User: The target is a CHAP domain-containing protein from Staphylococcus: DMVIFPYTYGNGAGHVGFVVSADLNQLTIVEQNWLGGGWTEGPEQGGTGWETVAQRVHPYDPNMYFVRPNFKAAEKITWNWAGRFTANTTIKVRRSAGLKGEIVDSGSWIYANEWVDFVSITKKDGYWWIKFKYPTNPKAGYFYLAVCKITDKNEKIKNEKYWGSIDWK

The starting minibinder is: SMSLKERFENLKKEVEDLAIILAISGFPSEKLAIKIIELYFLVNGAVMYFFDRGKLDKKTEKQVKKIEKRYKKLMKEIDKADEEVR

Structures are computed rather than measured, as is whether binding rises, falls or holds.

Would P28G in the binder be a gain or a loss for binding?

Model: A predicted gain. The starting design has no reliable placement on the target, while this variant settles with Gly28, in a loop, just grazing target Leu99 and Asp125. With so little contact, the benefit may come from glycine's backbone freedom. P28G is kept.

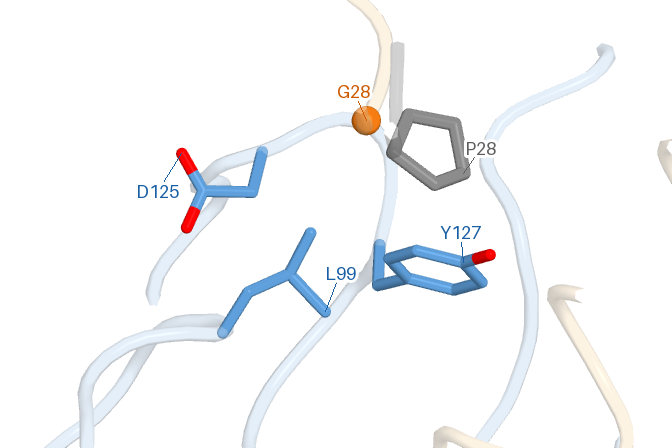
P28G near target Leu99, Asp125 and Tyr127, with the old side chain gray, the new orange and target residues blue. These views use one predicted model apiece and draw its polar contacts as dashes; the text goes by what most predictions agree on, which may be fewer bonds.

User: Is E38M a favourable change to the best design so far?

Model: No, it is predicted to be unfavourable. Glu38 in binder helix 2 rests against target Val53, and with methionine the binder cannot be placed reliably. That contact alone doesn't explain the preference. Glu38 stays.

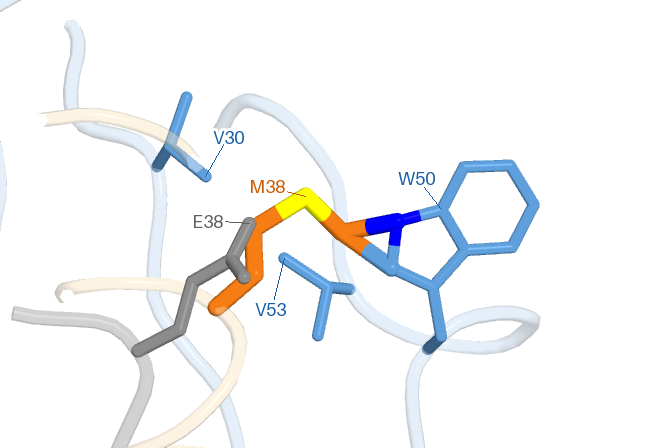
E38M with target Val30, Trp50 and Val53.

User: Should I worry that A46E and A81F together might wreck binding?

Model: No, they should enhance it greatly, and both are kept. In binder helix 3, Ala46 lies against target Trp50, whereas Glu46 meets target Trp39, Thr40 and Gly49 and hydrogen-bonds to Thr40. In helix 4, Ala81 hardly reaches target Tyr127, whereas Phe81 packs against both it and target Leu99. Either replacement could account for the gain.

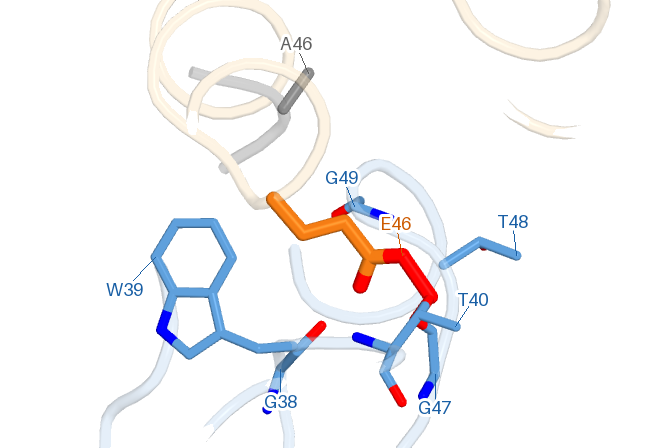
A46E with target Gly38, Trp39, Thr40, Gly47, Thr48 and Gly49, the old binder laid onto the new pose.

User: Does the F81Y variant hold onto the target as well as before?

Model: No, it is modelled to hold on less well, so Phe81 stays. Both rings contact target Leu99 and Tyr127, but binder Gly28 loses a backbone hydrogen bond with target Asp125. The added hydroxyl may suit this greasy patch poorly.

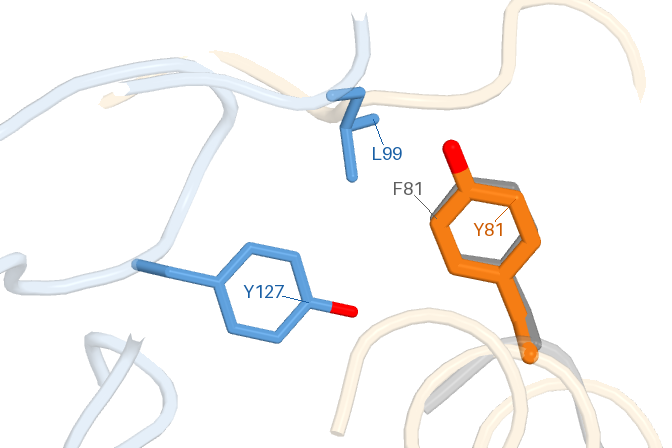
F81Y with target Leu99 and Tyr127.

User: Would I37V disrupt binding?

Model: No, predicted binding is about the same. Ile37 in binder helix 2 touches target Phe18 and Val30, while the shorter valine makes no lasting contact. The binder shifts, and its Asp17 stops packing against target Lys153, apparently at little cost. With nothing gained, Ile37 stays.

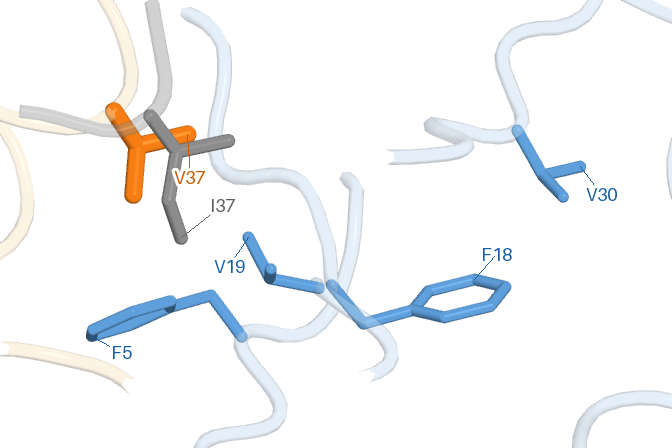
I37V with target Phe5, Phe18, Val19 and Val30.

User: Is I67L a gain or a loss?

Model: A computed gain, and it is carried forward. Neither side chain at this helix 4 position makes steady contact with the target, but binder Phe41 now reaches target Val16. Leucine may act indirectly, by adjusting how the binder's helices fit together.

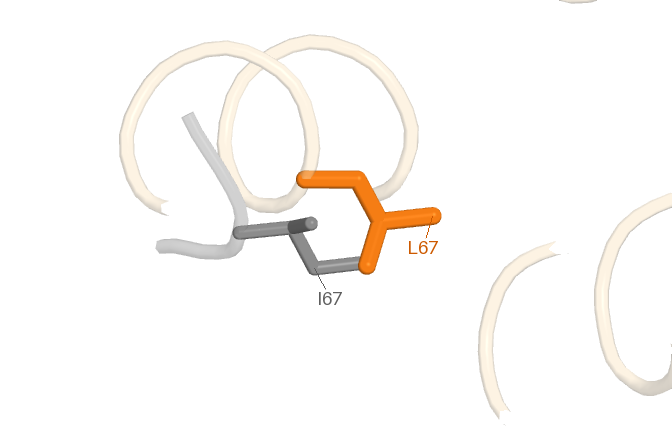
I67L, with no target residue close enough to be drawn.

User: Could you say whether Q63K is favourable?

Model: It is predicted to be neutral, so Gln63 stays. This helix 4 position trades packing against target Trp50 for a salt bridge with target Glu51. The binder shifts, bringing its Tyr49 onto target Pro43 and its Lys13 near the like-charged target Lys153. The gains and costs may cancel.

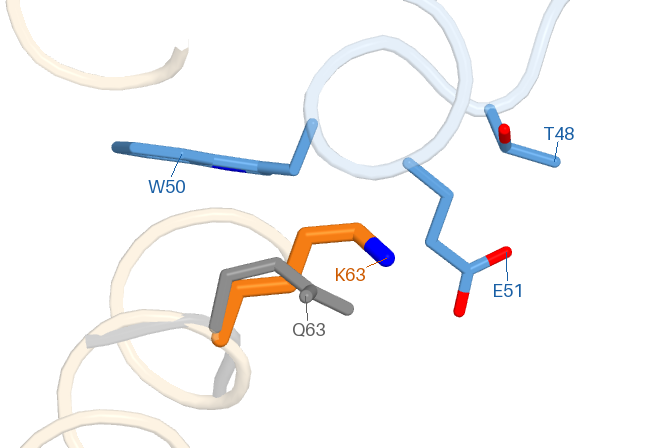
Q63K with target Thr48, Trp50 and Glu51, the old binder laid onto the new pose.

User: I'm worried I24R might wreck binding. Should I be?

Model: Yes, binding is predicted to worsen. Ile24 in binder helix 1 lies against target Lys153 and Glu155, while Arg24 instead hydrogen-bonds with target Asn70 and the Lys153 backbone. Binder Ser25 gains a hydrogen bond to target Glu155 but loses its backbone bond with target Gly126. The new polar contacts seem a poor exchange, and Ile24 stays.

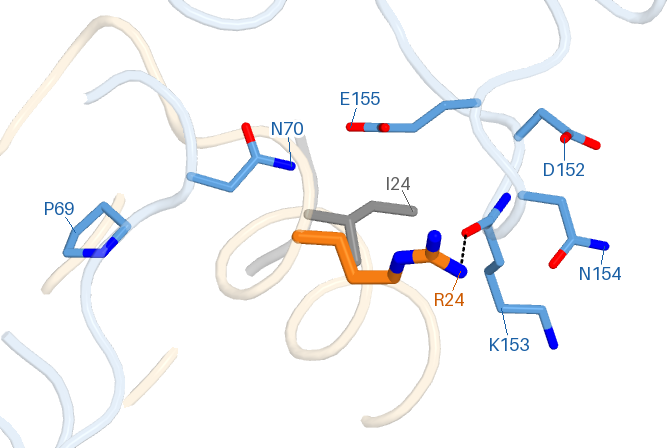
I24R with target Pro69, Asn70, Asp152, Lys153, Asn154 and Glu155.

User: Does the F41P variant hold on as well?

Model: No, its predicted hold is weaker. Phe41 in binder helix 2 covers target Val16, Phe18, Gln32 and Val53. Proline keeps only the latter two, adding a backbone hydrogen bond to Gln32. The binder shifts and gains some contacts, but its Glu38 and Leu42 leave target Val53, and its Ser25 loses the bond to target Gly126. Proline probably covers too little of this hydrophobic surface and may bend the helix. Phe41 stays.

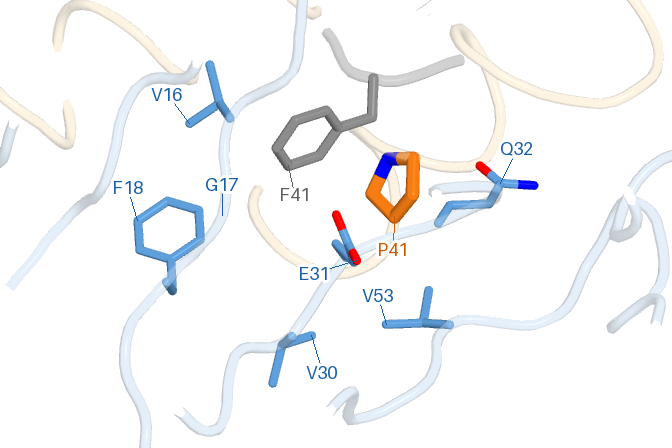
F41P with target Val16, Gly17, Phe18, Val30, Glu31, Gln32 and Val53.

User: Would V85Y disrupt binding?

Model: Yes, severely, according to the prediction. Val85 in binder helix 4 nestles against target Leu99, Tyr127 and Trp129, and its backbone hydrogen-bonds to target Arg94. With tyrosine, no dependable pose emerges, perhaps because the ring is too bulky. Val85 stays.

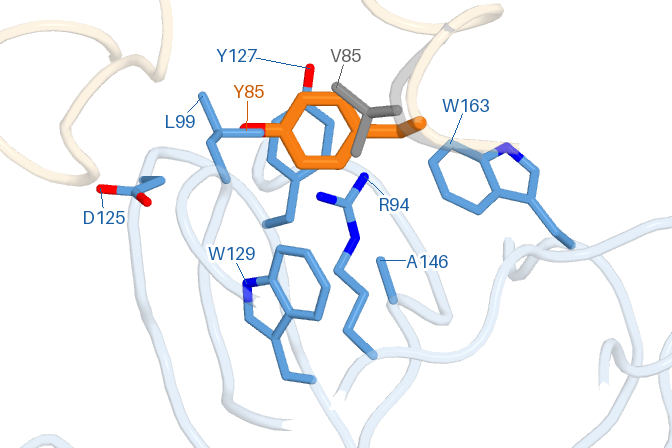
V85Y laid onto the earlier design's pose, with target Arg94, Leu99, Asp125, Tyr127, Trp129, Ala146 and Trp163.

User: Would F81A be a gain or a loss?

Model: A large predicted loss. Alanine gives up target Leu99 and only brushes target Tyr127. Despite some new contacts elsewhere, binder Ser25 loses its bond to target Gly126, and binder Phe41 and Arg86 leave target Val16 and Thr89, respectively. Since Glu46 is still present, this variant shows that Phe81 matters in its own right, and it stays.

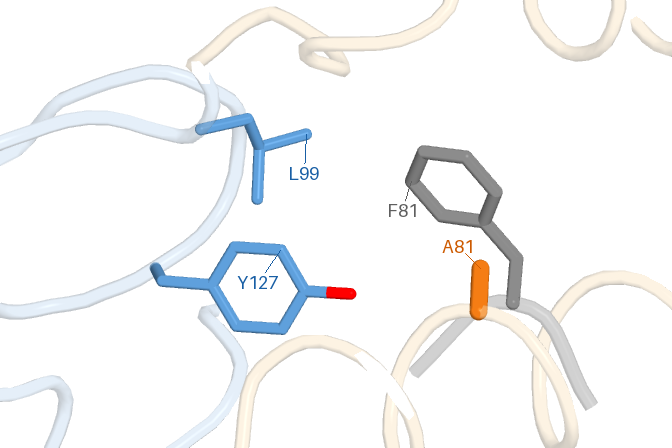
F81A with target Leu99 and Tyr127.

User: Is R86E a favourable replacement?

Model: No, it is computed to be strongly unfavourable. Arg86, at the binder's tip, lies against target Thr89, Ile91 and Trp163 and shares a backbone hydrogen bond with target Lys92. The glutamate variant finds no convincing placement. Its shorter, negative side chain may be unable to reproduce that packing, so Arg86 stays.

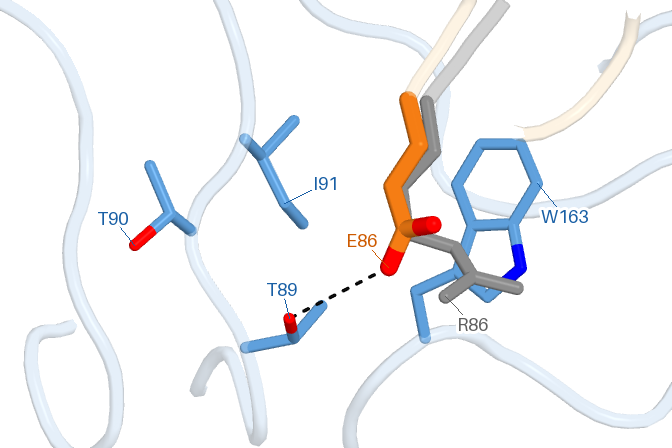
R86E with target Thr89, Thr90, Ile91 and Trp163.

User: Should I be concerned about I24R combined with K55L?

Model: Yes, binding is expected to weaken, and neither is kept. Binder Arg24 swaps isoleucine's packing against target Lys153 and Glu155 for a hydrogen bond to the Lys153 backbone. In a binder loop, Leu55 forfeits lysine's salt bridge with target Glu44, and the pose shifts. Arg24 hurts alone, so the share of Leu55 is unclear.

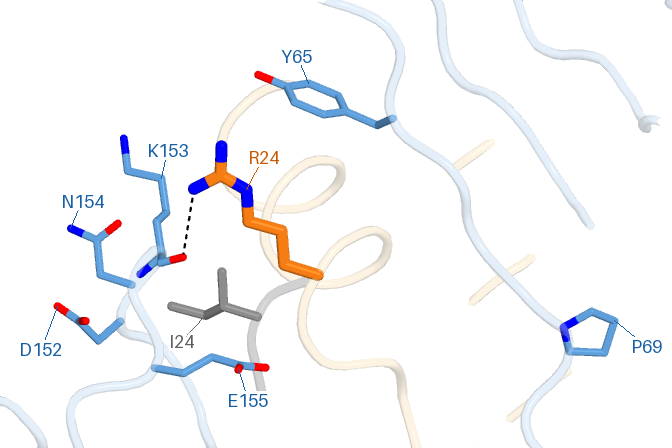
I24R with target Tyr65, Pro69, Asp152, Lys153, Asn154 and Glu155.

User: Does a variant with G26E and Q63Y hold on as well as before?

Model: Yes, it is modelled to hold on better, and both are kept. Binder position 63 moves from target Trp50 to Trp39, plausibly a good partner for an aromatic ring. In the binder's loop, Gly26 skims target Asp125 and Gly126, whereas Glu26 sits near target Glu75. Those like charges don't explain a gain, but neither replacement can be credited alone.

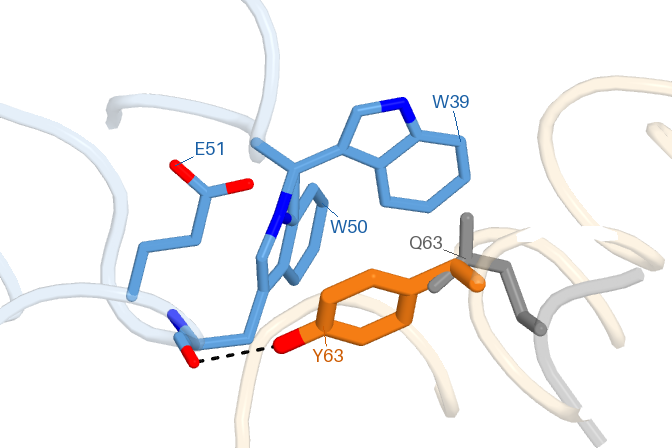
Q63Y with target Trp39, Trp50 and Glu51.

User: Would I24R disrupt binding in this design?

Model: Yes, predicted binding falls sharply. Arg24 keeps contact with target Glu155 and forms a salt bridge to it, but loses isoleucine's packing against target Lys153. The binder shifts, its Asp79 pairs with target Lys149, and its Phe41 leaves target Glu31. Even new salt bridges apparently cannot replace isoleucine's fit. Ile24 stays.

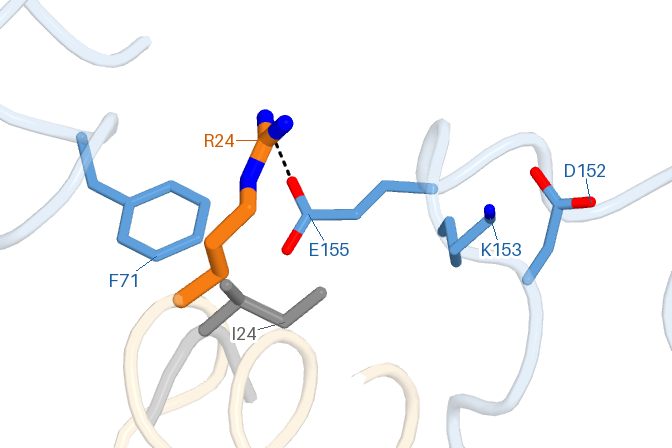
I24R with target Phe71, Asp152, Lys153 and Glu155.

User: Which design is best overall?

Model: The one carrying G26E, P28G, A46E, Q63Y, I67L and A81F, confidently placed and predicted to bind far better than the start: SMSLKERFENLKKEVEDLAIILAISEFGSEKLAIKIIELYFLVNGEVMYFFDRGKLDKKTEKYVKKLEKRYKKLMKEIDKFDEEVR

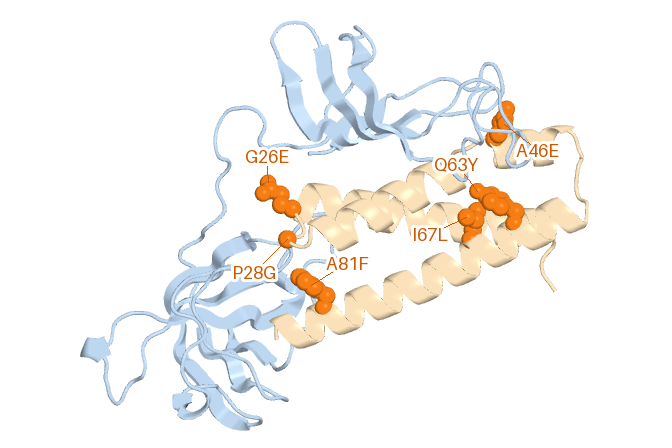
The final complex, with the target pale blue, the binder pale orange and side chains that differ from the start as orange spheres.

User: What does this target want from a binder?

Model: The predictions favour well-fitted hydrophobic side chains: Phe81 and a compact Val85 at the target's Leu99, Tyr127 and Trp129 patch, Phe41 across the strands bearing target Val16 and Val53, and Ile24 along target Lys153 and Glu155. They also favour Arg86 against target Trp163, Glu38 beside target Val53, Leu67 away from the interface, and a loop whose Ser25 and Gly28 bond to the target's backbone. Tyr63 against target Trp39, Glu26 and Glu46 are supported only as parts of paired replacements.

They disfavour tyrosine at binder positions 81 or 85, alanine at 81, proline at 41, methionine at 38, glutamate at 86, and trading the packing at 24 for arginine's polar contacts.